# Reshaping a minibinder against a Pyramidobacter cupin

The target was a cupin domain-containing protein from Pyramidobacter.

Target sequence: MIRRGTEIASSRVENFKGGTGALLSCEILAPGEMGGHGRKFGLTTLEPGASIGTHAHAGDSETYYILKGSARYNDNGTWVDVAEGDMMHCPDGESHGIANSGDGPLQFVALILYTETKKQ

Starting minibinder: GVSREVYEELKKLLEDYYSGKILFDHDGIKQFLKDNGLSKEAQAKFSQLFGIASWMDRDEALEELERIYEEENQ

Predicted starting complex, target first:
Amino acid sequence: MIRRGTEIASSRVENFKGGTGALLSCEILAPGEMGGHGRKFGLTTLEPGASIGTHAHAGDSETYYILKGSARYNDNGTWVDVAEGDMMHCPDGESHGIANSGDGPLQFVALILYTETKKQ
Amino acid sequence: GVSREVYEELKKLLEDYYSGKILFDHDGIKQFLKDNGLSKEAQAKFSQLFGIASWMDRDEALEELERIYEEENQ
Repeated sequence: MIRRGTEIASSRVENFKGGTGALLSCEILAPGEMGGHGRKFGLTTLEPGASIGTHAHAGDSETYYILKGSARYNDNGTWVDVAEGDMMHCPDGESHGIANSGDGPLQFVALILYTETKKQ
Repeated sequence: GVSREVYEELKKLLEDYYSGKILFDHDGIKQFLKDNGLSKEAQAKFSQLFGIASWMDRDEALEELERIYEEENQ
């Protein structure tokens, strides 16, 4: 299966997880396409000053991989500078958040995998 | 309030999405909500749910759909 870039579903989400501003979310795979192994494989763009609020994972884990820009990442209560090429992983039972600290867009891949496979 | 018919259509969209039968047409969903005369508040709540569904599992999304429906029909 090939999905062309003009056909990739996208959405604008405001104040995600209690964060500031808005993000653009583009689905690389939809949850129904992930075989019950995960629920998120997508490209996320935060404009300057936007953030995803700090939140916990239960029954799943989340990985960000930064393609463009720089950010402040909350790792279980510790804020750390992160940038293009960095990977951040929040295991099941832990918490994280991310804020665009740069002057341009922050763009990263987000992957959420279930700890145990779910049937759909 | 929100009609049962609108709720059932939104529920079917979520079920088909999580089963892999469809991808969302986000603009089409927004137009559907508007064409069925939902309040601006209801349109915003449902639109946000469909916008964040890719971060939710199926049961979470269906529970939130029902919660919004009940809230809008109080």

Nothing was measured experimentally; all structures and binding effects are computational predictions.

## 1. Position 52

With glutamate in place of the binder's Ile52, the modelled interface improved, and this variant became the incumbent. Both side chains, on helix 3, packed against the target's Val13 and Phe16. Glutamate's methylenes may have preserved that packing while its carboxylate faced water, but the contacts did not explain the gain.

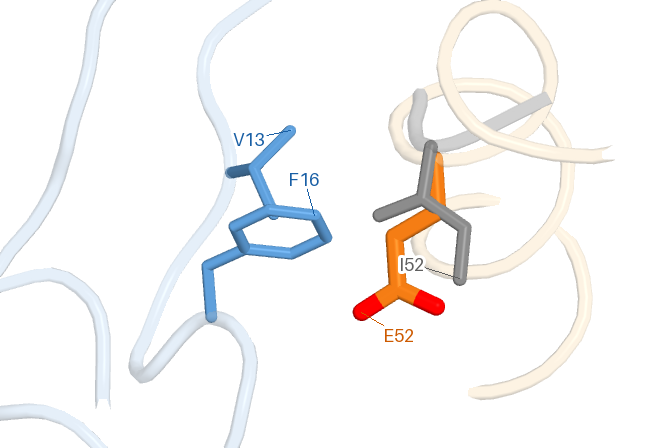
Glutamate in place of Ile52 beside Val13 and Phe16, with the old side chain gray, the new one orange and target residues blue. Throughout, dashed lines are the polar contacts of just the one model drawn; the description keeps to bonds found in a majority of the models.

## 2. Positions 18, 23 and 53

Tryptophan in place of Tyr18, with prolines in place of Leu23 and Ala53, ranked far worse. No reliable binding mode emerged. Tyr18 had rested on the target's Pro31, which Ala53 grazed, and Leu23 on its Arg3. Proline could have disrupted helix 3, though no swap was isolated.

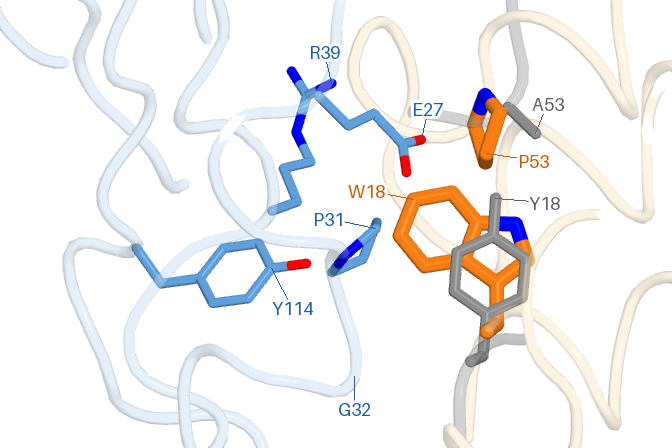
The Tyr18 and Ala53 swaps near target Glu27, Pro31 and Arg39.

## 3. Positions 48, 51 and 57

Arginine in place of Gln48, alanine in place of Gly51 and asparagine in place of Asp57 were together predicted to strengthen binding, and all were carried forward. Position 48 still hydrogen-bonded to the target's Glu14 backbone, and the backbone at 51 to its Ser11. Loop position 57 traded a salt bridge with target Lys118 for packing on Tyr114. Alanine may have steadied helix 3, but the credit belonged to the set.

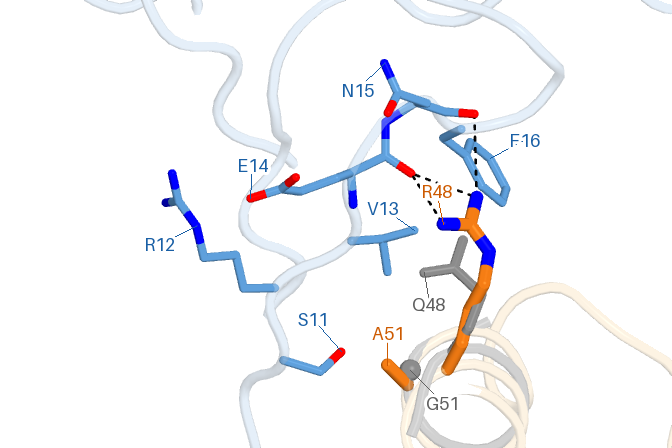
The Gln48 and Gly51 swaps beside target Ser11 through Phe16.

## 4. Positions 20, 51 and 53

Asparagines in place of Gly20 and Ala51, plus glutamine in place of Ala53, were expected to hurt badly. The binder's placement became uncertain. These small residues had lain near the target's Gly32, Ser11 and Pro31, respectively, so larger amides may have lacked room.

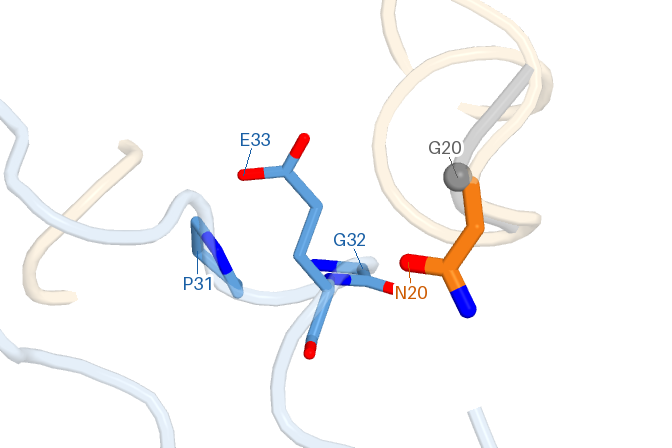
The Gly20 swap, laid onto the earlier pose, near target Pro31, Gly32 and Glu33.

## 5. Positions 23, 53 and 58

The variant with tryptophan in place of Leu23, proline in place of Ala53 and asparagine in place of Arg58 ranked much worse. It yielded no trustworthy complex. Arg58 had lacked a steady partner, so I suspected the bulky indole beside the target's Arg3, or the proline within helix 3.

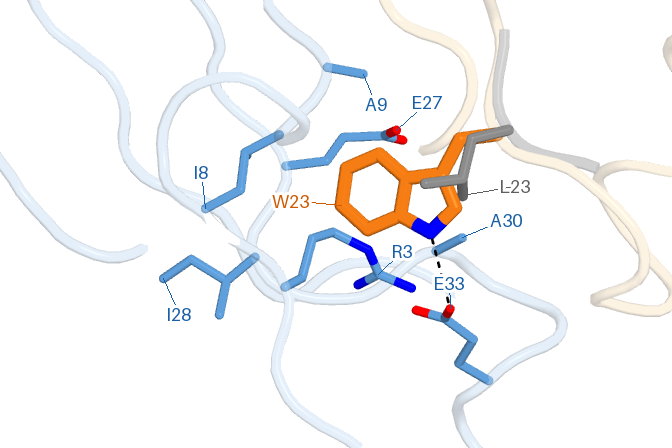
The Leu23 swap among target Arg3, Ala9, Glu27 and Glu33.

## 6. Positions 18, 52 and 56

Phenylalanine in place of Tyr18, proline in place of Glu52 and glycine in place of Met56 were predicted to be very harmful. The docking was too uncertain to interpret. Tyr18 and Met56 had both bordered the target's Pro31. Proline, lacking an amide hydrogen, plausibly distorted helix 3 where it met target Val13 and Phe16.

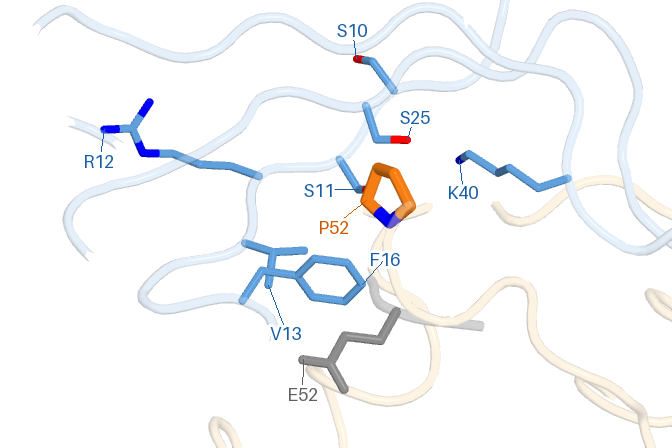
The Glu52 swap, laid onto the earlier pose, near target Val13 and Phe16.

## 7. Positions 48, 55 and 57

With threonine in place of Arg48 and tyrosines in place of Trp55 and Asn57, the modelled interface deteriorated severely. No convincing pose remained. Trp55 had packed against the target's Phe16, Ser25, Lys40 and Ala110, a site tyrosine might fill poorly. Threonine may also have been too short to reach the target's Glu14 backbone.

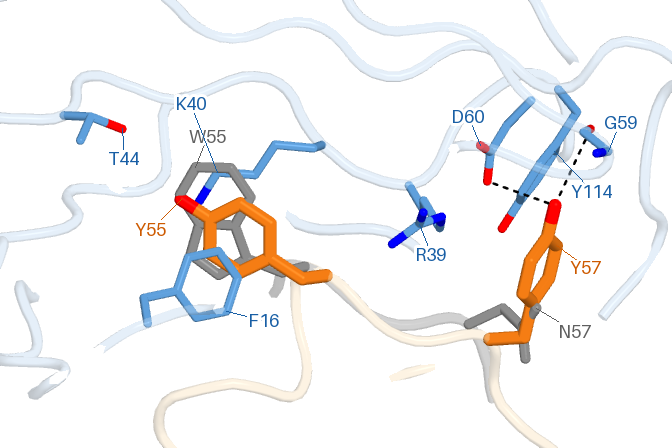
The Trp55 and Asn57 swaps near target Phe16, Lys40 and Tyr114.

## 8. Positions 24, 26 and 40

Leucine in place of Phe24, glutamine in place of His26 and glutamate in place of the binder's Lys40 were expected to help, giving a new incumbent. Position 24 still only brushed the target's Ala9, position 26 on helix 2 still packed on its Ser11, and position 40 had no regular partner. The binder's unchanged Leu23 gained packing on Ala9, suggesting that its loop had settled closer.

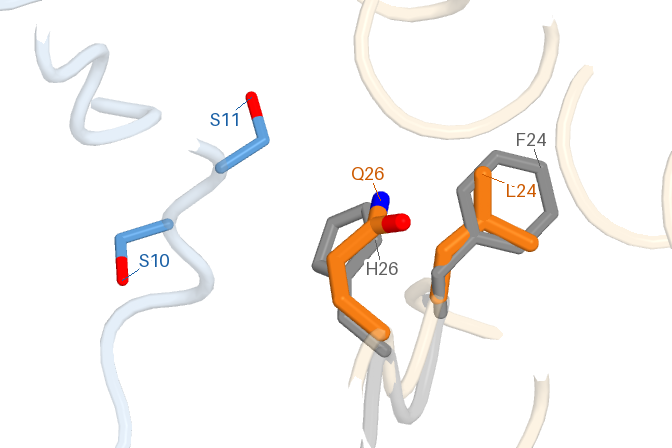
The His26 and Phe24 swaps beside target Ser10 and Ser11.

## 9. Positions 18, 54 and 57

Phenylalanine in place of Tyr18, threonine in place of Ser54 and tyrosine in place of Asn57 were predicted to weaken binding greatly. Yet Phe18 still packed on the target's Pro31, and Thr54 hydrogen-bonded to its Glu27 as well as Lys40. Tyr57 packed on target Arg39, Tyr114 and Lys118 and hydrogen-bonded to Asp60.

Elsewhere, Trp55 exchanged target Ala110 for Val13, and Arg48 lost a hydrogen bond to the target's Asn15 backbone. Helix 3 may have shifted unfavorably, but these contacts did not readily explain so large a drop.

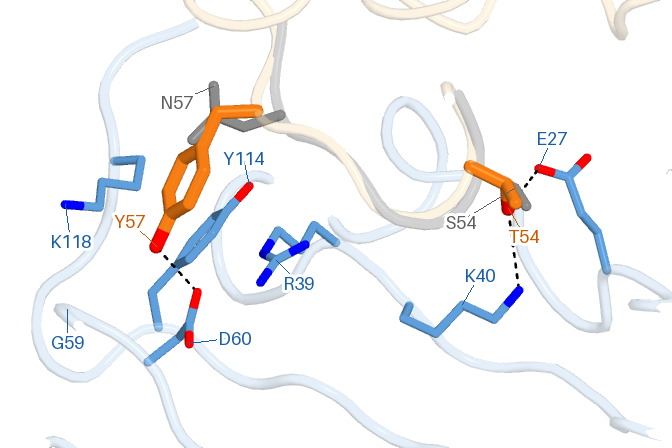
The Ser54 and Asn57 swaps near target Glu27, Lys40, Asp60 and Tyr114.

## 10. Position 23

Arginine in place of the binder's Leu23 ranked far worse by itself. It formed salt bridges with the target's Glu27 and Glu33 and hydrogen bonds to the backbone of Glu27 and Ile28. However, it gave up Ala9 and brought positive charge close to the target's Arg3. Repulsion and the cost of stripping water from charged groups probably outweighed the new bonds.

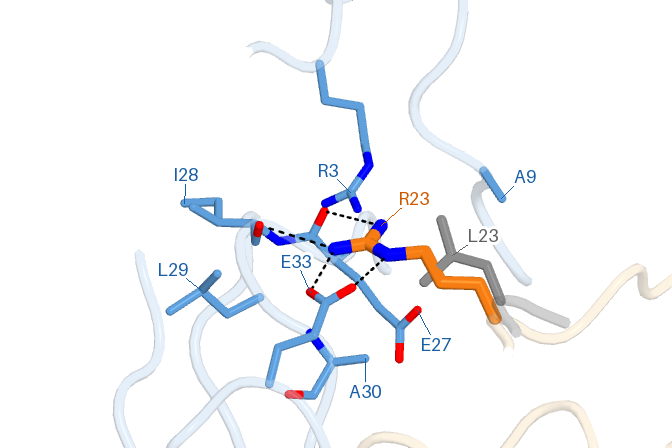
The Leu23 swap among target Arg3, Ala9, Glu27 and Glu33.

## 11. Position 52

Leucine in place of Glu52 was predicted to be harmless but no better, so glutamate stayed. Packing on the target's Val13 and Phe16 persisted, although Arg48 lost its bond to target Asn15. Charge therefore seemed unnecessary here. Glutamate and leucine both lack isoleucine's beta branch, which may have suited the helix.

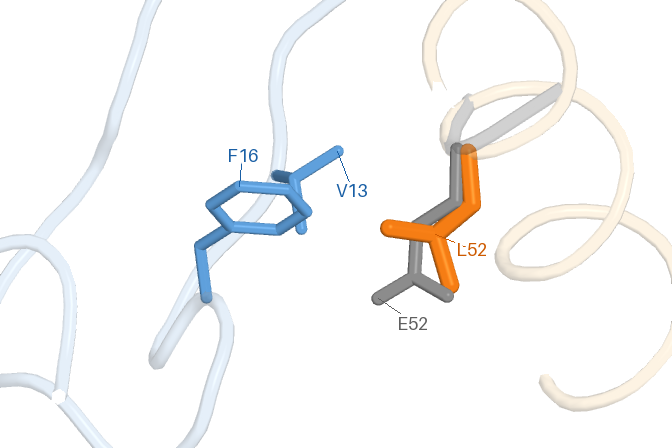
The Glu52 swap beside target Val13 and Phe16.

## 12. Position 55

Histidine in place of Trp55 was expected to hurt severely, and it left no dependable pose. The indole had nestled against the target's Phe16, Leu23, Ser25, Lys40, Thr44 and Ala110, while the residue's backbone hydrogen-bonded to Arg39. A smaller, more polar ring presumably could not fill that site.

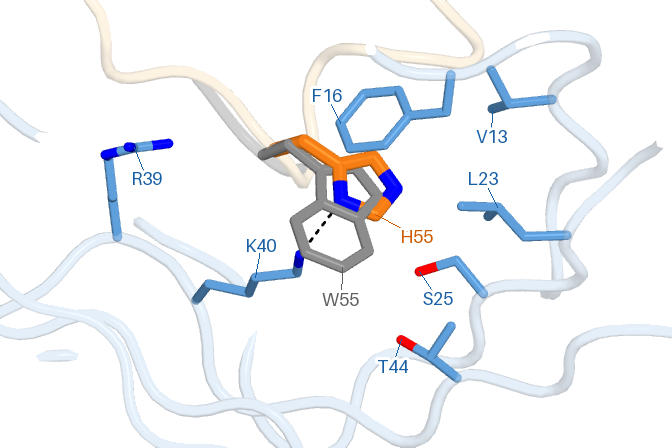
The Trp55 swap among target Phe16, Leu23, Ser25, Lys40 and Thr44.

## 13. Positions 48, 52 and 57

Alanine in place of Arg48, aspartate in place of Glu52 and phenylalanine in place of Asn57 ranked much worse, with no credible docking. Alanine could not reproduce arginine's hydrogen bonds to the target's Glu14 and Asn15 backbone, and aspartate offered less hydrocarbon to its Val13 and Phe16. Asn57 had only skimmed target Arg39 and Tyr114. The individual effects could not be separated.

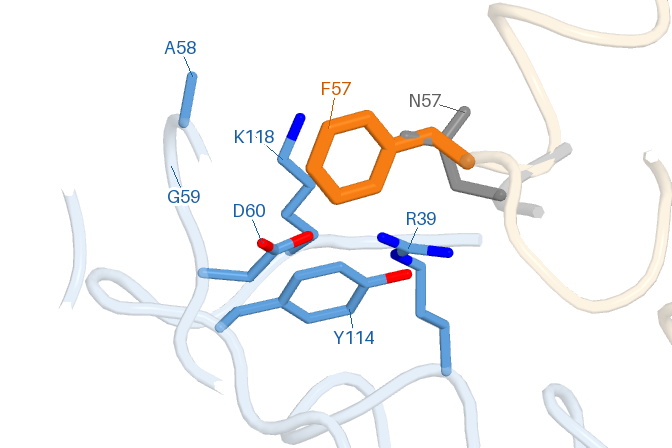
The Asn57 swap near target Arg39, Asp60, Tyr114 and Lys118.

## 14. Positions 17, 52 and 54

With phenylalanine in place of Tyr17 and arginines in place of Glu52 and Ser54, the modelled interface deteriorated drastically. The complex could not be placed reliably. Phenylalanine lacked the hydroxyl that Tyr17, on helix 1, had offered the target's Glu27. Arginine at 54 may have crowded and repelled target Lys40, serine's former hydrogen-bond partner.

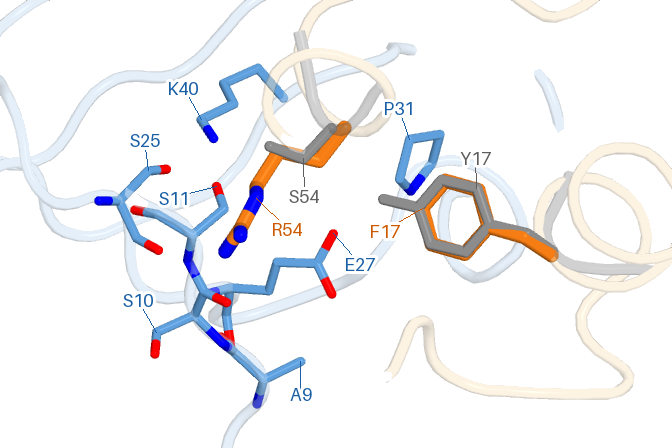
The Ser54 and Tyr17 swaps, laid onto the earlier pose, near target Glu27, Pro31 and Lys40.

## 15. Positions 26, 48 and 72

Tyrosine in place of Gln26, glutamine in place of Arg48 and methionine in place of Glu72 were predicted to be harmful. Tyr26 spread from the target's Ser11 onto Ala9 and Ser10, and Trp55 gained a hydrogen bond to target Ser25. But the binder's Leu23 lost Ala9, and Gln48 made neither of arginine's backbone bonds. Those losses perhaps dominated, since position 72 had no lasting target contact either way.

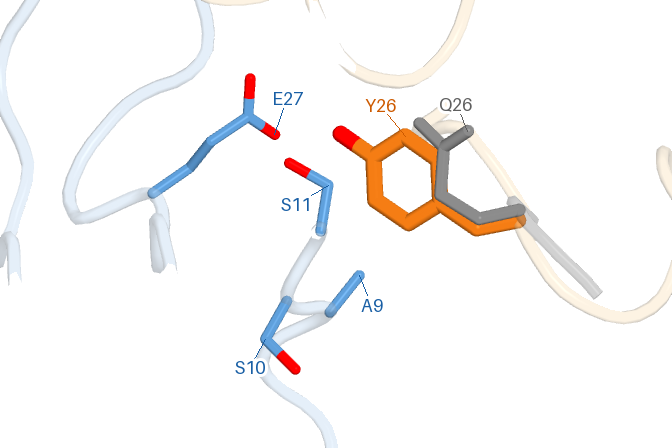
The Gln26 swap beside target Ala9, Ser10 and Ser11.

## 16. Positions 20, 23 and 56

Leucine in place of Gly20, phenylalanine in place of Leu23 and glutamate in place of Met56 ranked far worse. No well-defined pose resulted. Extra bulk near the target's Gly32, or against its Arg3 and Ala9, may have crowded the binder's loop, while position 56 added charge near target Pro31 and Arg39.

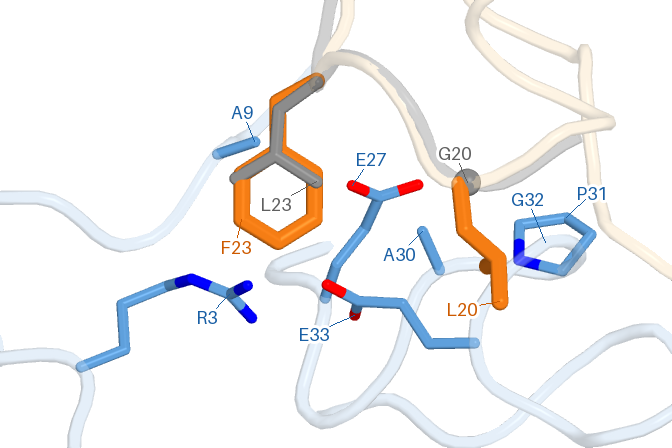
The Leu23 and Gly20 swaps, laid onto the earlier pose, near target Arg3, Ala9 and Gly32.

## What the target wants

The best design was variant 8, which also carried the swaps from variants 1 and 3. It ranked far better than the start, with a confidently predicted interface.

Final sequence: GVSREVYEELKKLLEDYYSGKILLDQDGIKQFLKDNGLSEEAQAKFSRLFAEASWMNRDEALEELERIYEEENQ

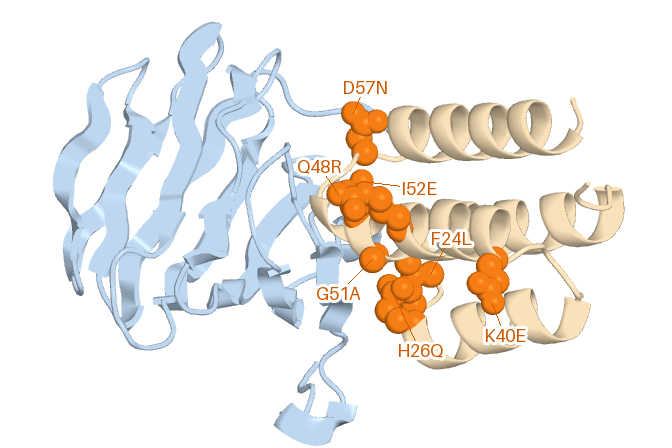
The final complex, with the target pale blue, the binder pale orange and side chains that differ from the start as orange spheres.

The predictions favored tryptophan at binder position 55, filling the site around the target's Phe16, and leucine at 23, against its Arg3 and Ala9. Single swaps supported both. Position 52 accepted glutamate or leucine against target Val13 and Phe16.

With less direct evidence, they favored Tyr17 and Tyr18 over the target's Pro31, with Tyr17 hydrogen-bonding to its Glu27. They also favored Gln26 and a small residue at 51 beside target Ser11, Arg48 reaching the target's Glu14 and Asn15 backbone, and a compact hydroxyl at 54 facing its Lys40.

The clearest things to avoid were histidine at 55 and arginine at 23. Prolines in helix 3, bulk at 20 and aromatics at 23 or 57 also accompanied poor predictions, though only in combinations. Extra contacts were no guarantee of stronger predicted binding.